The target is a bacterial archemetzincin, a member of a family of zinc metalloproteases. Its binding site takes in an exposed strand, the loops on either side of it, and a neighbouring helix and loops rich in histidine.

The target sequence is: MEGLYIALQPFGEVPDEVLEFLRGELPKRLFGIRVRKIKPPPIPKDAYDPSRGQYLSGPLLGSLQLPEGAVKALGVVDEDLYAPGLNFIFGQASLNGIGGIIALVRLRPEFWGERTGDPKALFLLRALKEAVHELSHSFGLRHCPDPSCVMHFSNTIWDTDRKGADFCGRCRSILGARMRDIIAKYKVRNAN

The starting design, an 82-residue minibinder, is: RKKSIEELENLYKKFKISPVQLIILVIQAVSNTEDGELAEEIEEVINWDDIPEDDIVFFDGDLDFSDEDIEEIVEILKELIE

Modelled complex:
């Protein structure tokens, strides 16, 4: 796994605290693969809808970068996102795609008027859950019926809070096999 | 059956998203409801390998569907599976 990494891509202004938390916690769930920050392209201006005050998510997902050694990408944006069929999103990824994106605005307890003893810890944990979830889709995992598994879907922020940040045994096994396959394919391509 | 296919095409036109994406969002919407077993059945019968990976997009977020729209789509999907 030397030289291979997840490309963490903050679009615009993203709190360093979130980026450092994800950099430290993602390897613990992703079999020790390193996470490196890279600079993505600017947020596409034409993705913004002034009537919503939101960005359409597709253009951001489509602008993710996979530099040499990056096996998957994770976009992080502190803007509100929407997609067709959704009023807003916390995250998005294509199955087996190059990566996923997460949107931070609605992960904050203060957005929902919540009273919690540690709003920063809750925010960071929510961000981690969405990051693991979206990256795992890009590694080929689908939604899991186990409501405690990080791969269980989230329609509301409360769904995110109900599940954990870790995989059930089945999903963890699937992810391990997928990551081994991707690493093997990368080595074959580079050997030629 | 013919009626169900026409209804699905009308919903496609109404929501302006692909049938695959519509199915994924509806599976997500009903999975924690009384129709959760249907969601599992739909996931099991779909040949995901035949669908282009770029068309299989997952979202965590707030669906822009009414309860009536979801119920209508669920009834169409039940007819198509049987």
């Amino acid at each position: 796994m030397e030289g291979l990494y997840i490309a963490l891509q903050p679009f615009g202004e993203v709190p360093d605290e979130v980026l450092e938390f994800l950099r430290g916690e993602l390897p613990k769930r992703l079999f020790g693969i390193r996470v490196r920050k890279i600079k993505p392209p600017p947020i596409p201006k034409d993705a913004y809808d002034p009537s919503r005050g939101q960005y359409l998510s597709g253009p951001l997902l489509g602008s993710l970068q996979l530099p040499e050694g990056a096996v998957k990408a994770l976009g992080v944006v502190d803007e509100d996102l929407y997609a067709p069929g959704l009023n807003f999103i916390f995250g998005q990824a294509s199955l087996n795609g190059i990566g996923g994106i997460i949107a931070l605005v609605r992960l904050r307890p203060e957005f929902w008027g919540e009273r919690t003893g540690d709003p920063k810890a809750l925010f960071l944990l929510r961000a981690l859950k969405e990051a693991v979830h979206e990256l795992s889709h890009s590694f080929g995992l689908r939604h899991c019926p186990d409501p405690s598994c990080v791969m269980h879907f989230s329609n509301t922020i409360w769904d995110t809070d109900r599940k954990g940040a870790d995989f059930c045994g089945r999903c963890r096994s699937i992810l391990g096999a997928r990551m081994r396959d991707i690493i093997a394919k990368y080595k074959v391509r580079n050997a030629n | 059956r013919k009626k169900s296919i026409e209804e699905l095409e009308n919903l496609y036109k109404k929501f302006k998203i692909s049938p695959v994406q519509l199915i994924i969002l509806v599976i997500q919407a009903v999975s924690n409801t009384e129709d959760g077993e249907l969601a599992e059945e739909i996931e099991e019968v779909i040949n995901w390998d035949d669908i282009p990976e770029d068309d299989i997009v997952f979202f965590d977020g707030d669906l822009d569907f009414s309860d009536e729209d979801i119920e209508e789509i669920v009834e169409i999907l039940k007819e198509l599976i049987e």

All structures and binding outcomes here are computed predictions, and none has been measured.

At the start, binder residues 56 to 64 run along target residues 85 to 95, pairing with them through backbone hydrogen bonds. The binder's second helix rests against target L86, F153 and N155. Mutations always refer to the binder, and each variant is built on the running best, initially the starting design.

A29→H/F59→H/L63→S, compared with the running best, is predicted to reduce affinity for the target. Binder H59 keeps phenylalanine's packing partners and adds a hydrogen bond to target Q92, while position 29 still only grazes target N155. S63 gains a backbone hydrogen bond to target N87 but gives up packing on L86, and binder D64 loses packing too. Uncovering that hydrophobic leucine may be the cost.

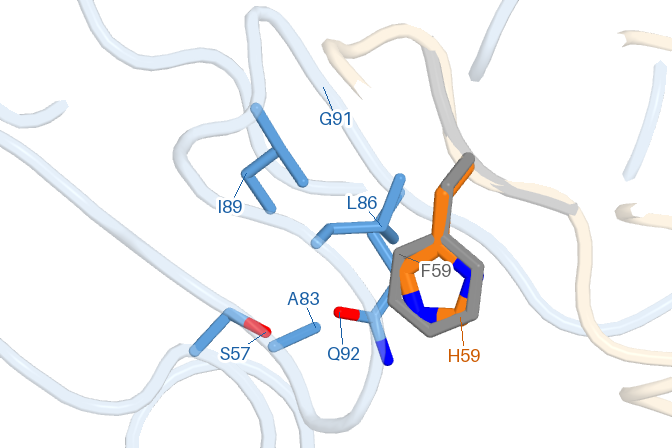
F59→H beside target L86, I89 and Q92, with the old side chain gray, the new one orange and target residues blue. In every panel, a dashed line is a polar contact in that particular model; the text counts only contacts that most of the models share.

After A29→R/E53→K/F59→M, predicted affinity is lower. Binder K53 loses glutamate's hydrogen bond to target N96, the flexible M59 no longer reaches target I89, and R29 adds no real contact. Binder D60 also loses its salt bridge to target K163. Any of these losses could contribute.

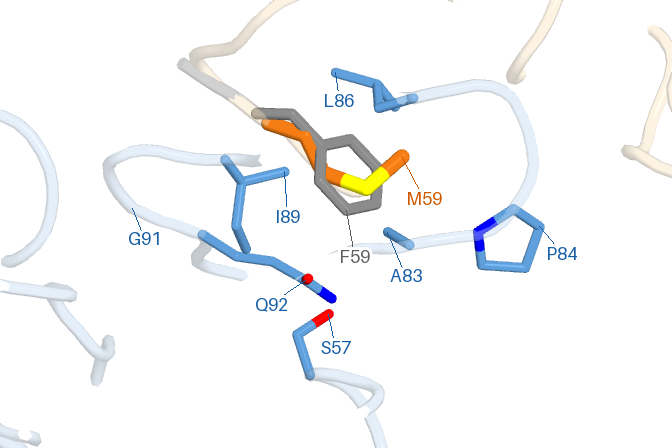
F59→M among target A83, L86, I89 and Q92.

What V26→A/V57→I/F59→H produces in the model is tighter binding, and this becomes the running best. Binder H59 lets go of target A83 but again hydrogen-bonds to Q92, offering a polar group while remaining a flat ring. I57 packs on target Q92 as valine did, and position 26 has no steady contact. Elsewhere, binder E43 gains a salt bridge to target R142, and L63 reaches target N155. Since F59→H also appeared in a weaker variant, its companions evidently matter.

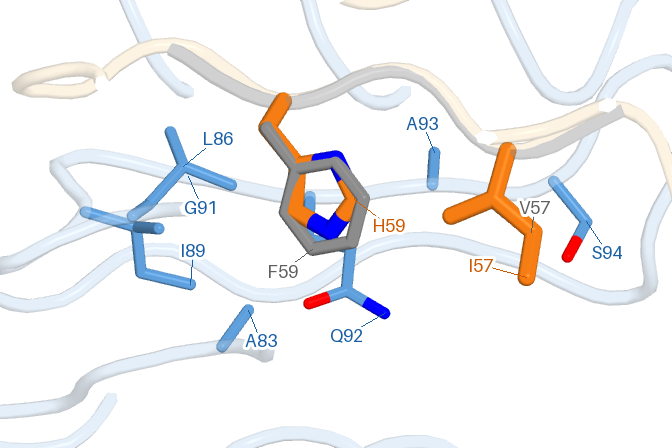
F59→H and V57→I near target L86, I89, Q92 and S94.

The modelled interface after I17→V/E53→D/F58→Y is plausibly more stable, so these mutations are carried forward too. Binder V17 still sits on target P84, D53 still hydrogen-bonds to target N96, and Y58 keeps an aromatic ring against target L95, H137, R142 and H143. The recent salt bridge from binder E43 disappears, so the contacts do not explain the gain.

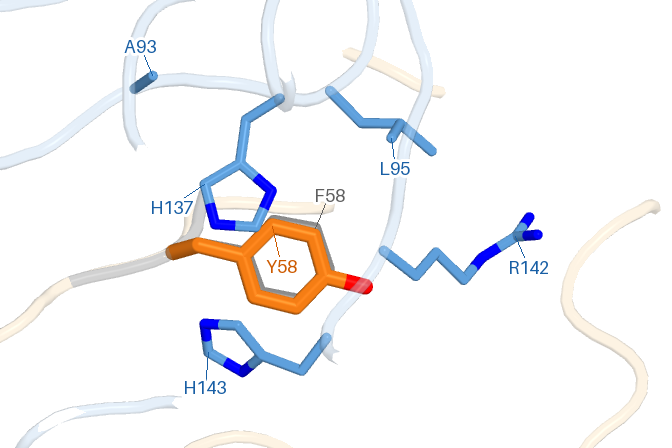
F58→Y with target A93, L95, H137, R142 and H143.

I read K16→G/S31→T/E43→D as a non-event for predicted binding, and the running best stays. Binder positions 16 and 43 are at the fringe of the interface, and T31 rests on target F153 as serine did. Binder N32 trades packing on F153 for a hydrogen bond to target H152, while binder Q28 loses packing on target N155.

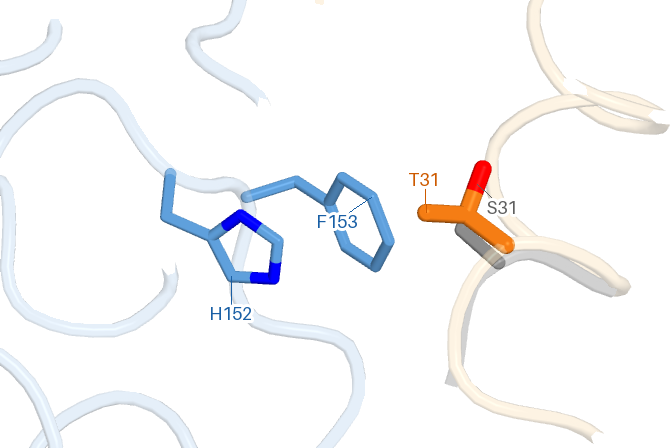
S31→T next to target H152 and F153.

The W48→Y/D49→W/D60→W variant's predicted binding falls far below the running best. The model cannot place it with confidence, so only the old contacts are informative. Binder W48 lay against target R142, which D49 just brushed. D60 sat among target F90, E130, H133 and S154, with hydrogen bonds and a salt bridge to K163. Tryptophan cannot supply that charge and may be too bulky there.

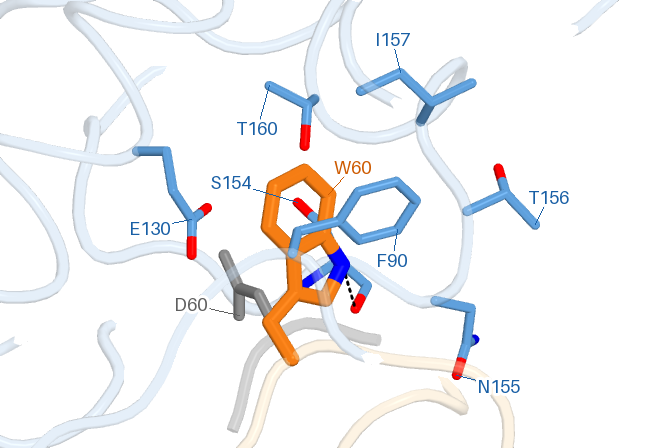
D60→W with target F90, E130, S154 and T160.

G61→Y/D64→L is predicted to reduce affinity sharply, again leaving no reliable pose. Binder G61 made a backbone hydrogen bond with target S154, and D64 made one with target G85 while lying against L86 and N87. Glycine lets backbones approach closely, so a tyrosine may simply not fit, although the leucine could share the blame.

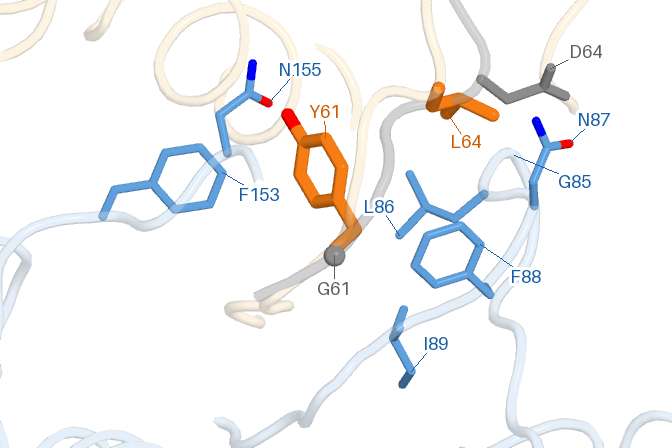
G61→Y and D64→L near target G85, L86, N87 and F153.

After L63→I/D64→N, predicted affinity is higher, making this the running best. Binder I63 stays on target L86, unlike the earlier serine, though it leaves target N155. N64 keeps the backbone hydrogen bond to target G85 and the packing on L86 and N87. No new contact accounts for the gain; perhaps a neutral amide is easier than a carboxylate to shield from water here.

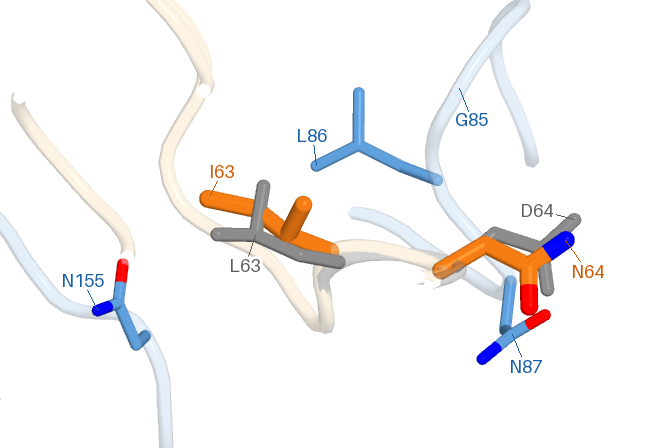
L63→I and D64→N with target G85, L86, N87 and N155.

What Y58→R/H59→R produces is much weaker predicted binding, with no trustworthy placement of the binder. Both rings in the middle of the pairing strand give way to long, positive side chains. Binder Y58 lay against target R142, which could repel an arginine, and H59 against target L86 and I89, which offer nothing to balance a charge.

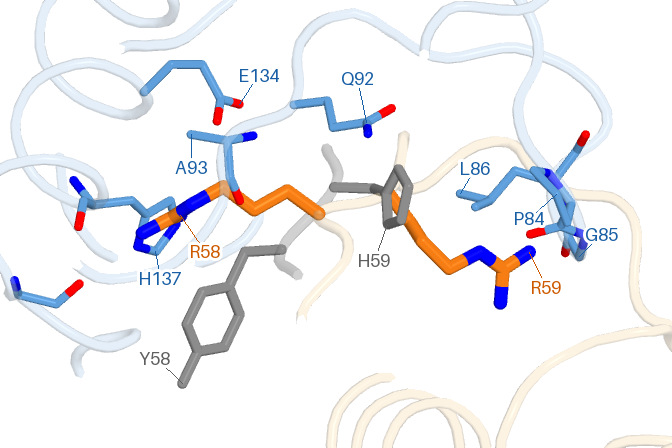
Y58→R and H59→R, laid onto the earlier design's pose, with target L86, Q92, E134 and H137.

The modelled interface after K16→G/S31→T/I42→A is about as stable as before, and the running best is kept. Binder G16 only skims target P84, T31 packs on target F153, and position 42 has no steady contact. Target G85 exchanges binder L25 for F15 as a neighbour. K16→G and S31→T have now twice been part of a neutral variant, suggesting that both are tolerated.

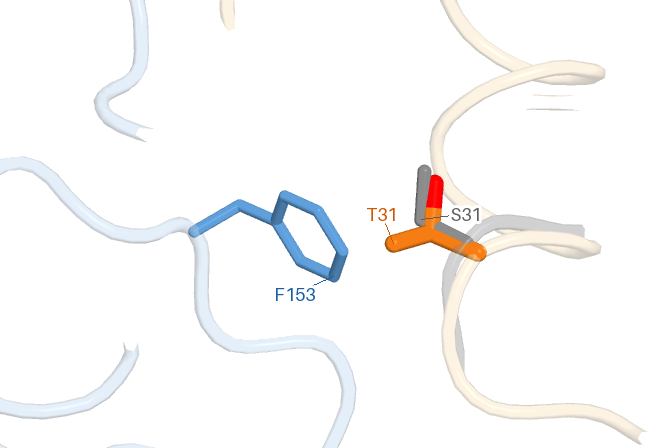
S31→T against target F153.

As I see it, D60→Y/D62→V is a large loss for predicted binding. Binder Y60 finds hydrogen bonds to target S154, T160 and K163, but loses the salt bridge and the hydrogen bond to H133. V62 touches only target F88, without aspartate's hydrogen bonds to N87 and F88. Binder G61 and N64 lose their backbone bonds as well, suggesting that this end of the strand comes loose.

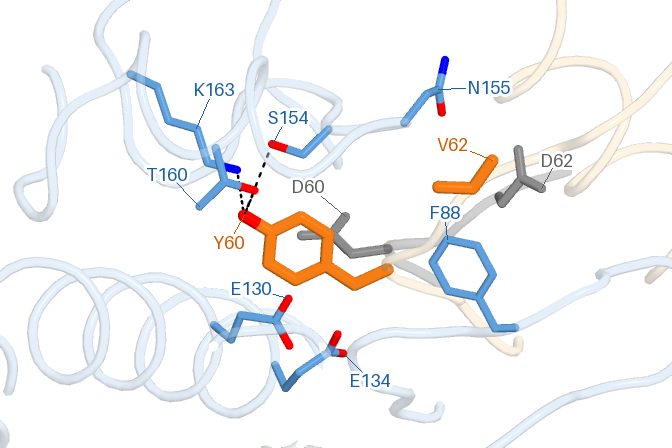
D60→Y and D62→V with target F88, E130, S154, T160 and K163.

The Q28→M/W48→Y variant is predicted to underperform the running best by a wide margin. Binder M28 keeps a backbone hydrogen bond to target N155 but lacks the amide for the side-chain bond, and shifts from target F153 to H143. Y48 still meets target R142, with a smaller ring. Losing glutamine's grip is a plausible cause, but W48→Y was also in an earlier large drop.

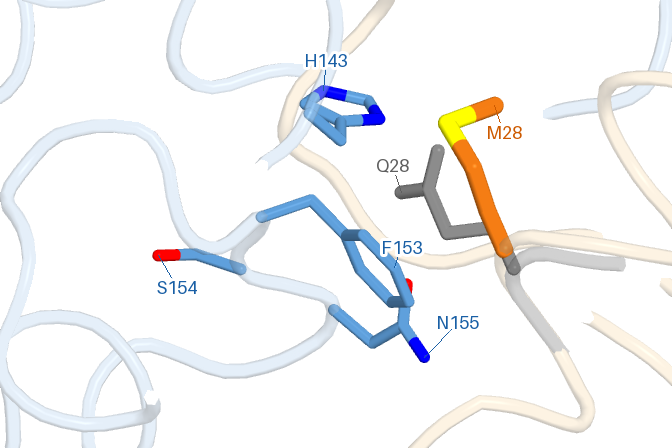
Q28→M among target H143, F153, S154 and N155.

L25→K/N64→D is predicted to lower affinity greatly. Binder K25 contacts target G85 and L86 as leucine did, but brings a charge to a nonpolar patch, and binder I63 loses its hold on L86. D64 keeps the backbone bond to target G85. Earlier running bests carried that aspartate, so I suspect the lysine more.

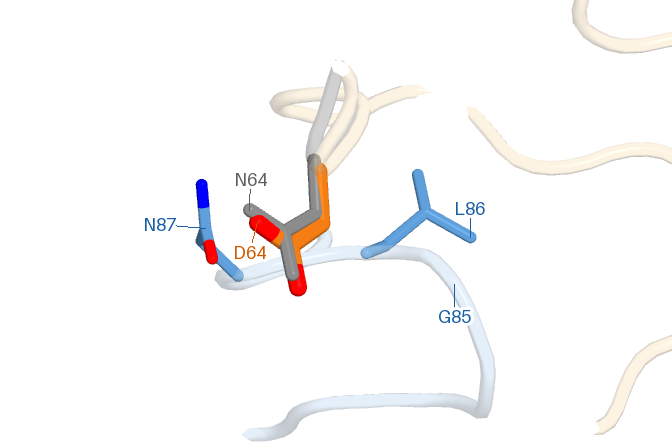
N64→D beside target G85, L86 and N87.

After L25→Y/I57→L/N64→D, predicted affinity is far lower. Binder Y25 keeps its packing and adds a hydrogen bond to the backbone of target P84. L57 reaches target S94 as well as Q92, and D64 retains asparagine's contacts. These contacts do not explain the drop. This variant and the previous one both replace L25 and restore the charge at 64, so those effects cannot be separated.

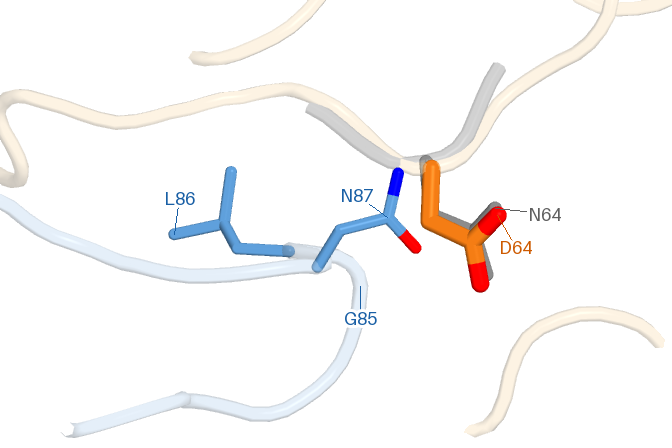
N64→D with the target loop residues G85, L86 and N87.

What K16→P/N32→T/H59→L yields in the model is much weaker binding. Binder L59 packs on target A83, L86, I89 and Q92 but cannot hydrogen-bond to Q92, and neighbouring D60 loses its bond to the backbone of target S154. P16 and T32 keep their predecessors' contacts, though proline could strain its loop. As with methionine, hydrophobicity at 59 seems an inadequate substitute for a ring.

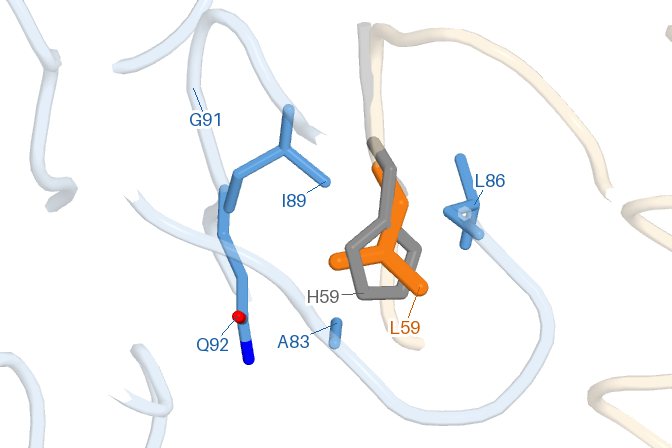
H59→L among target A83, L86, I89 and Q92.

The modelled interface after D53→S/D60→Y is plausibly far less stable. Binder S53 keeps the hydrogen bond to target N96 but no longer packs on it. Y60 reaches target T156 and T160, giving up aspartate's bonds to H133, S154 and K163, and binder G61 again loses its backbone bond to target S154. The repetition suggests that a large ring at 60 pushes the adjacent backbones apart.

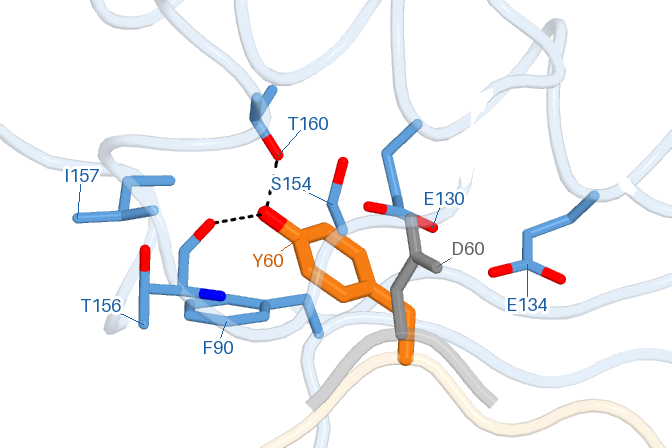
D60→Y with target F90, E130, S154, T156 and T160.

The best design overall is the one reached with L63→I/D64→N, which also carries I17→V/V26→A/E53→D/V57→I/F58→Y/F59→H. It is predicted to bind far better than the starting design, with a confidently modelled interface.

Its sequence is: RKKSIEELENLYKKFKVSPVQLIILAIQAVSNTEDGELAEEIEEVINWDDIPDDDIIYHDGDINFSDEDIEEIVEILKELIE

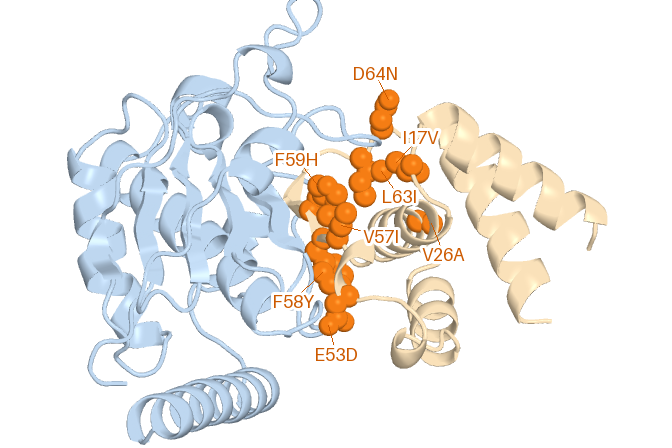
The final complex, with the target pale blue, the binder pale orange and side chains that differ from the start as orange spheres.

The predictions favor a binder whose residues 56 to 64 stay paired with the target backbone. Within that stretch they favor isoleucine at 57, an aromatic at 58 against target L95, H137 and R142, and a ring at 59, with histidine able to hydrogen-bond to target Q92. Aspartate is preferred at 60, where it reaches target H133, S154 and K163 despite the nearby negative charges of E130 and E134. Glycine at 61, aspartate at 62, a branched hydrophobic residue at 63 and asparagine at 64 complete the stretch.

Around it, the favored design keeps binder L25 on target L86, Q28 on target F153 and N155, W48 on target R142, and an acidic residue at 53 beside target N96. Binder positions 16, 31, 42 and 43 appear more forgiving. The predictions argue against bulky rings at 60 or 61, arginines at 58 and 59, lysine or tyrosine at 25, and removing the hydrogen-bonding side chains at 28 and 62. Because every variant combines mutations, each of these single-position preferences is an inference.